Mutations in a minibinder against a DUF6841 domain-containing protein

The target was a DUF6841 domain-containing protein from leotiomyceta, possibly a single domain of it.

Target sequence: MSSSESITEEAAQQLDNYLSTFNAGDFGGVAKFYDEPFVSISRAGVSVIRDHKAAEDLLVSTVERLKKDGFSNSVWAAPKKVIVLDEAGLVLVSCPCRRLRQDGTLCEQFTATYTMRKTDDQRWLIVAIHTHPFTNQLNQES

Starting binder sequence: MSEEERRRKMARVFELIDRLAELEEEGAEYDEFMDAIFEALDILAEIGDPEARALAAEVRAYKSEVNMDFAL

Predicted starting complex, target first:
């Protein structure tokens, strides 16, 4: 069984591994989840991150700033929504995220929607990240 | 904190909020946005009263809308 079922399970698992690596503070490891380059998008614009070293440096500085506001760790706040764009290995994966303080109170929350591609060597890479409001999640008809 | 100190700190916060609007029009770099946002949040945390906390929530909501940090 290949098909969209297998791809959906793989992509969702990749996002869990990505969150785990981030929460462990392994930002060099987090960087390897990204393509080179990849893009970060919000209503404010587009940022292109050229390579893994740039991604790691930005993660380090970002997390240090977040920690000043009490940030401890992040959690996925709902099941991931996966839309298969190409069964050969192109998907969107969307999930609301909460940034929490050590005492469990909310720092901030948002929804991240990832474009992921599967490489010839069977690895999933994040090629684009859309950050948008927590309440503005991707709709799926039930 | 004294009334005058509070007033000075709130004035700086509003200056930073005005700066954010300017940065949007300029198409400024991500770090410039985050510097202004985090300075505003730091000052509001120093004030710490209900008005400051409400404004901090608004600043965080804005941060989430313009956020291009790809961190989790």

All structures and binding effects were computed rather than measured, and may be mistaken.

1. A71G, in the binder's C-terminal loop, was predicted to be tolerated, and the starting design remained the current lead. Glycine gave up alanine's packing against target F22 and T62 but kept the main-chain hydrogen bond to target R99. New contacts elsewhere, including a salt bridge from binder E24 to target R43, may have compensated.

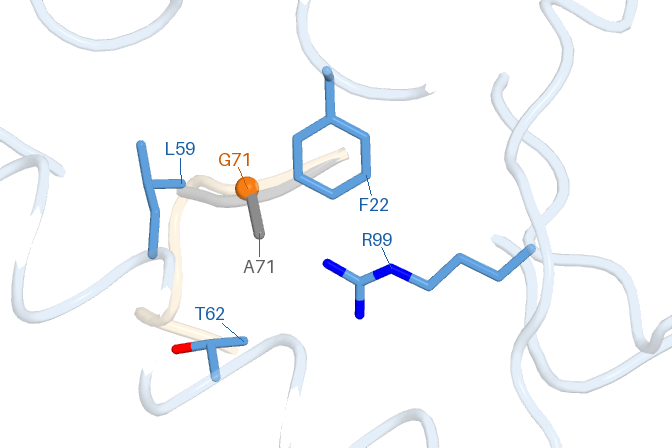
A71G beside target F22, L59, T62 and R99, with the old side chain gray, the new residue orange and the target blue. In every panel, a dashed line is a polar contact in that particular model; a bond that most other predictions lack is treated as absent in the text.

2. Y62L in helix 3 and M68T in the loop were computed to be neutral and were not kept. Binder position 62 made no lasting target contact with either side chain. Position 68 exchanged packing against target S47 for L58, apparently an even trade.

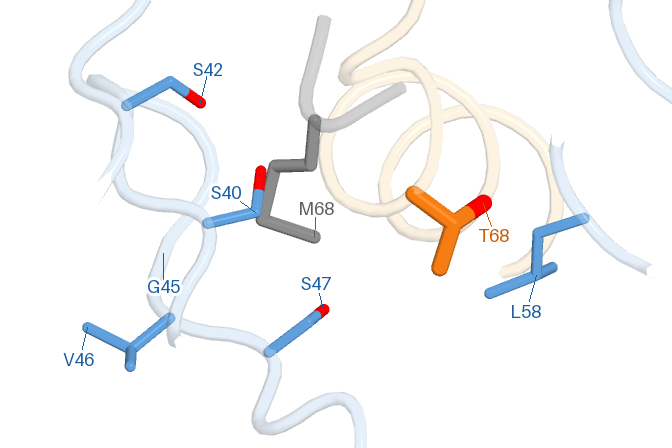
M68T with target S40, S42, G45, V46, S47 and L58.

3. D31Q in helix 2, with F70P and L72Y in the loop, had a negative predicted effect and was dropped. Binder F70 and L72 had occupied largely hydrophobic patches, around target Y34, F38 and L59 and around Y18, F22 and W76, respectively. The variant could not be placed reliably; proline may have underfilled the first patch, or tyrosine crowded the second.

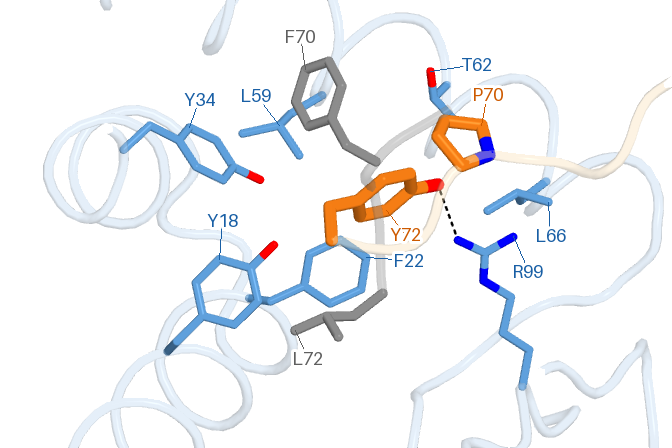
L72Y and F70P among target Y18, F22, Y34, L59 and R99.

4. M34Q in helix 2 and M68E in the loop produced no clear predicted change and were not adopted. Binder M34 had lacked a stable partner, while M68 had rested against target S47. The variant's binding geometry was uncertain, so contacts could not explain the result.

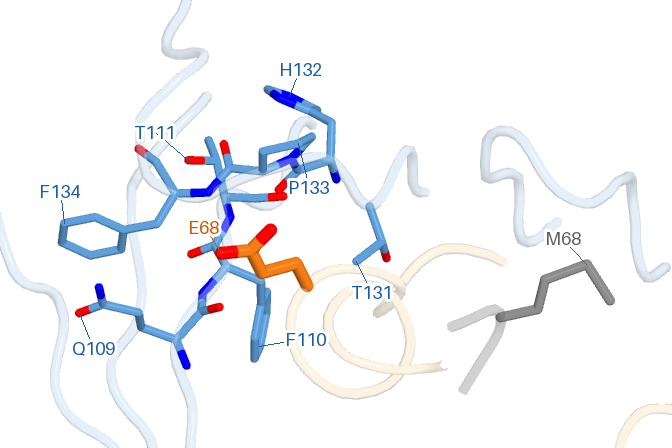
M68E laid onto the earlier design's pose, with target Q109, F110, T131 and F134.

5. M34E and F38E in helix 2, together with N67L in the loop, were computed to be unfavorable and were discarded. Of the original residues, only N67 had reached the target, grazing S42. No dependable arrangement emerged for the variant, leaving the cause open.

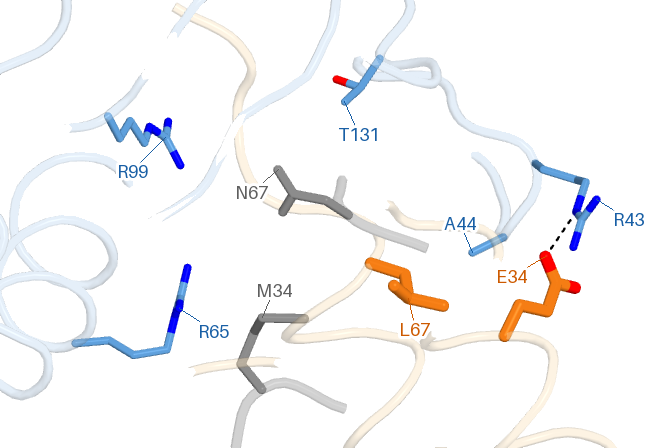
N67L and M34E with target R43, A44, R65, R99 and T131.

6. M34D in helix 2 and L72V at the C-terminus gave a predicted gain and formed the current lead. Valine preserved leucine's packing against target Y18, L19, F22 and W76 and its main-chain hydrogen bonds to S74 and R99, suggesting that a smaller hydrophobe sufficed. Binder D34 brushed target T62 and R65. Binder E24, Y30 and F33 also gained contacts, while M68 lost target S47. Neither mutation could be credited alone.

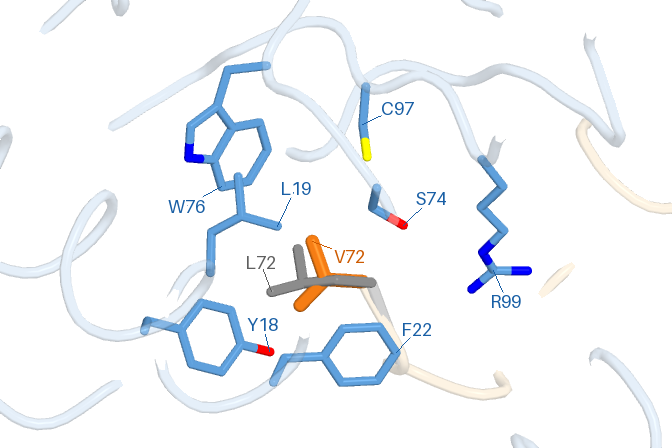
L72V among target Y18, L19, F22, S74, W76 and R99.

7. With D34I and F38Y in helix 2 and M68R in the loop, the modelled interface improved, and all three were carried forward. I34 lay against target R65, whose long aliphatic stem can accommodate a hydrophobic neighbor. Y38 kept phenylalanine's contacts with target R65 and L66 and extended them to K68 and D69. R68 exchanged some of methionine's packing, and a main-chain bond to target S40, for hydrogen bonds to target S47 and the V46 backbone. Binder D31 gained a salt bridge to target R65 and binder L41 met target D69, while the recent E24, Y30 and F33 contacts disappeared.

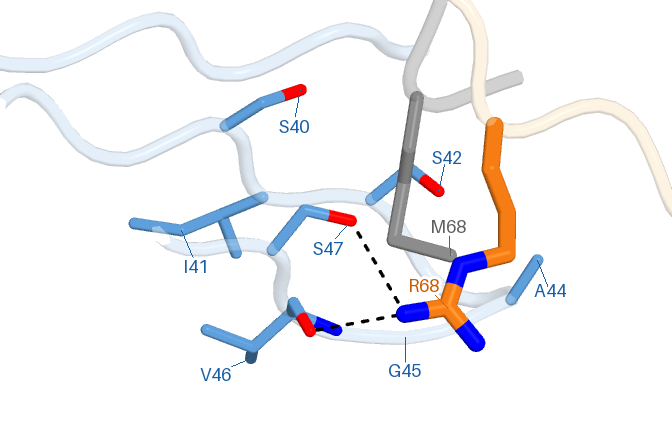
M68R beside target S40, S42, A44, G45, V46 and S47.

8. Y38D and I47M in helix 2, with the loop reversion R68M, caused a large predicted loss and were rejected. The variant had no trustworthy placement. Binder I47 had made no persistent contact, so the likelier causes were removal of the Y38 ring from the target's R65–D69 stretch and of the hydrogen-bonding arginine from beside target V46 and S47.

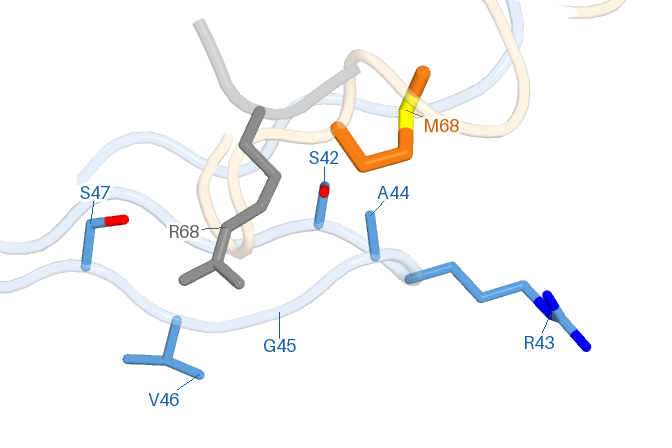
R68M laid onto the earlier design's pose, near target A44, G45, V46 and S47.

9. D31L in helix 2 and V66A in helix 3 were predicted to be severely damaging and were not kept. Leucine could not reproduce the D31 salt bridge to target R65, whereas V66 had only skimmed target A44. The lost charge was therefore a plausible cause, although the variant's position on the target was unresolved.

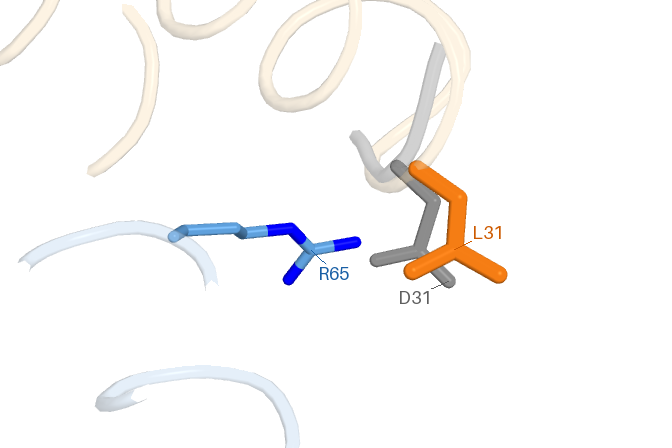
D31L laid onto the earlier design's pose, with target R65.

10. D42Y in helix 2 and E65Q in helix 3 were computed to be favorable and entered the current lead. Their partners were unchanged: position 42 leaned on target K68, and position 65 lightly met target A44. An aromatic ring may cover the lysine stem better than aspartate does, but the contacts did not establish which mutation helped.

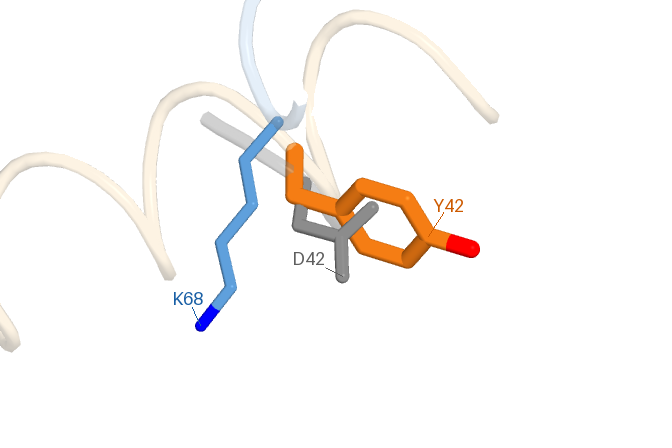
D42Y next to target K68.

11. The predicted effect of the loop mutations D69L and A71F was strongly negative, and the current lead stood. Binder D69 had touched target T62 and formed a salt bridge with R99, while A71 had fitted against target F22. The new complex was too uncertain to interpret, but charge removal, crowding by phenylalanine or both could have dislodged the loop.

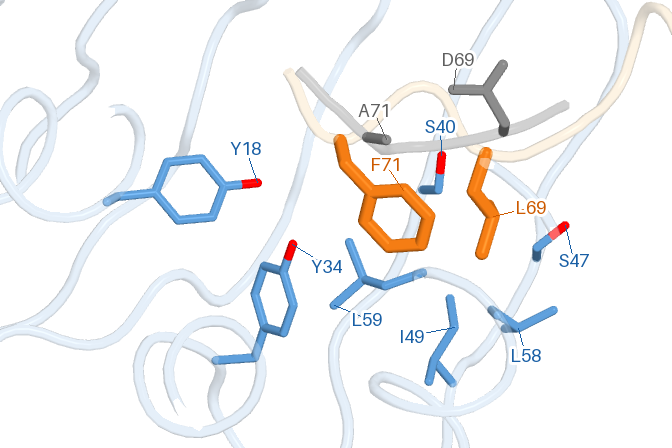
A71F and D69L with target Y18, Y34, I49, L58 and L59.

12. F33L in helix 2 was predicted to be advantageous and was retained. At this stage neither phenylalanine nor leucine engaged the target consistently, so the contacts did not account for the gain.

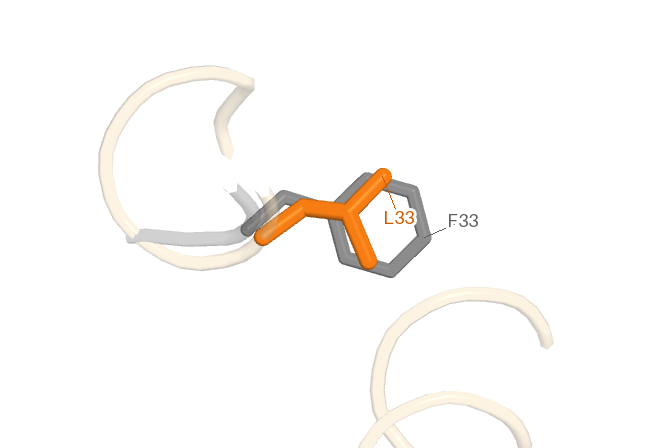
F33L, with no target residue near enough to be drawn.

13. With R60Q in helix 3 and D69E in the loop, the modelled interface deteriorated sharply, and both were dropped. Q60 hydrogen-bonded to the target C107 backbone and no longer placed a positive charge near R101, but forfeited arginine's packing and salt bridge with target D69. Binder E69 kept its contacts with target T62 and R99, yet the longer side chain approached the like-charged target E108. Binder Y38 and L41 also lost contacts at target K68–D69. Either mutation could have been responsible.

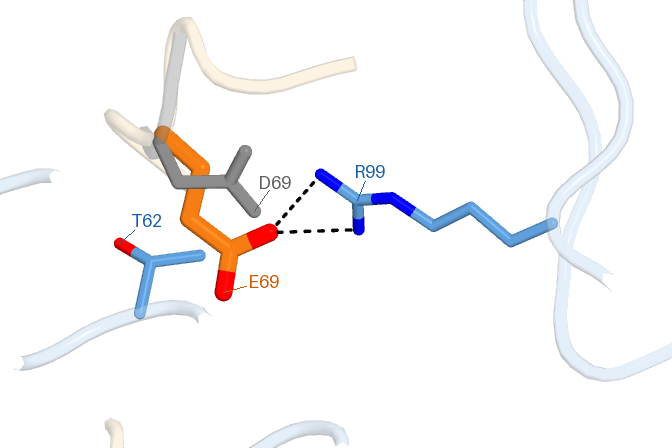
Binder D69E with target T62 and R99.

14. K63Q in helix 3 and F70I in the loop were computed to be highly unfavorable and were discarded. Glutamine lacked the charge for the K63 salt bridge to target E108, and isoleucine probably filled less of the pocket lined by target Y34, F38, I49, L58, L59 and I129. No reliable complex was available to check either explanation.

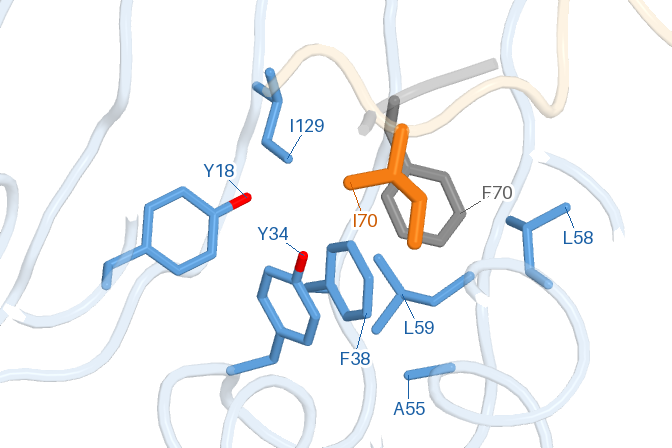
F70I among target Y34, F38, L58, L59 and I129.

15. R60V in helix 3, with F70Y and A71T in the loop, brought a large predicted loss and was rejected. The binder shifted, and V60 lost arginine's hold on target D69. Y70 left the hydrophobic pocket for target R99, E108, F110 and T131, hydrogen-bonding to E108, perhaps because its hydroxyl was costly to bury. T71 traded target F22 and R99 for packing against L59 and main-chain bonds to Y18 and Y114. The salt bridge from binder D69 to target R99 broke, and binder Y38 lost part of its packing.

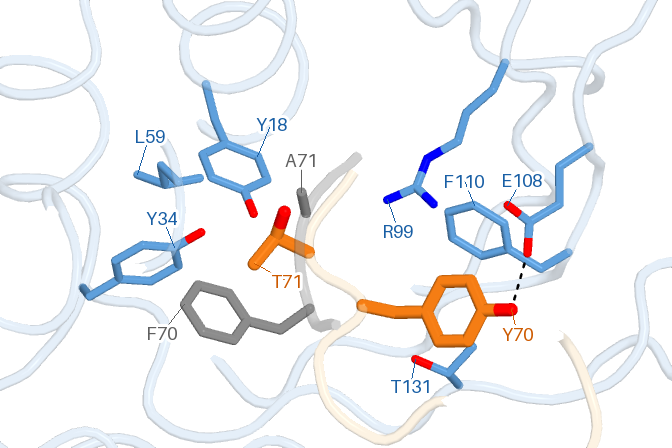
F70Y and A71T with target Y18, L59, R99, E108, F110 and T131.

16. K63H in helix 3 had a negative predicted effect and was not adopted. Histidine, shorter and mostly neutral, reduced the salt bridge with target E108 to a glancing contact, suggesting that lysine's charge and reach mattered. Binder D69 also came near the like-charged E108, and binder Y38 and L41 lost target K68 and D69, respectively, although F70 gained target A55.

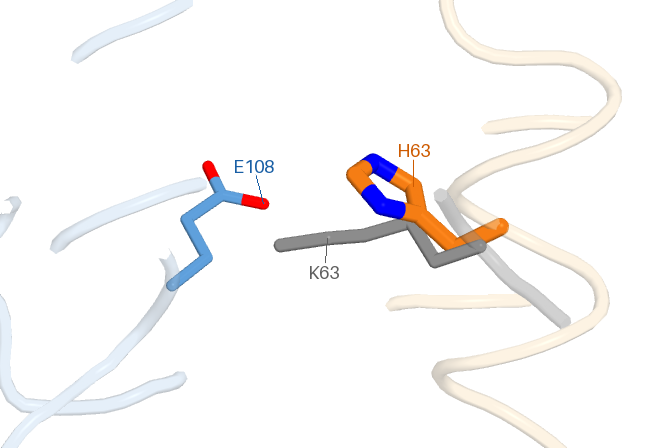
K63H beside target E108.

The best design was that of trial 12, a large predicted gain over the start. It carried F33L, M34I, F38Y, D42Y, E65Q, M68R and L72V, and its interface was modelled with confidence.

Final binder sequence: MSEEERRRKMARVFELIDRLAELEEEGAEYDELIDAIYEALYILAEIGDPEARALAAEVRAYKSQVNRDFAV

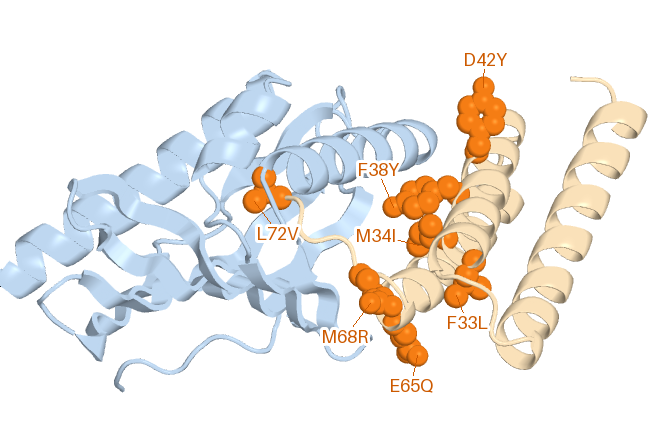
The final complex, with the target pale blue, the binder pale orange and side chains that differ from the start as orange spheres.

The predictions favored a binder anchored by its C-terminal loop: phenylalanine at 70 in the hydrophobic pocket, a small residue at 71 and a compact hydrophobe at 72, the last two bonding through their backbone to target R99. Aspartate at 69 paired with the same arginine, and arginine at 68 supplied hydrogen bonds to the target strand at V46–S47. On helix 2, they favored aliphatic or aromatic side chains at 34, 38, 41 and 42 along target R65–D69, and acids at 31 and 35 facing R65. On helix 3, long basic residues at 60 and 63 complemented target D69 and E108. They disfavored removing these charge pairs, replacing binder F70, placing an acid at 38, lengthening the acid at 69 or putting aromatics at 71 or 72, although of these only the change at 63 was tested alone.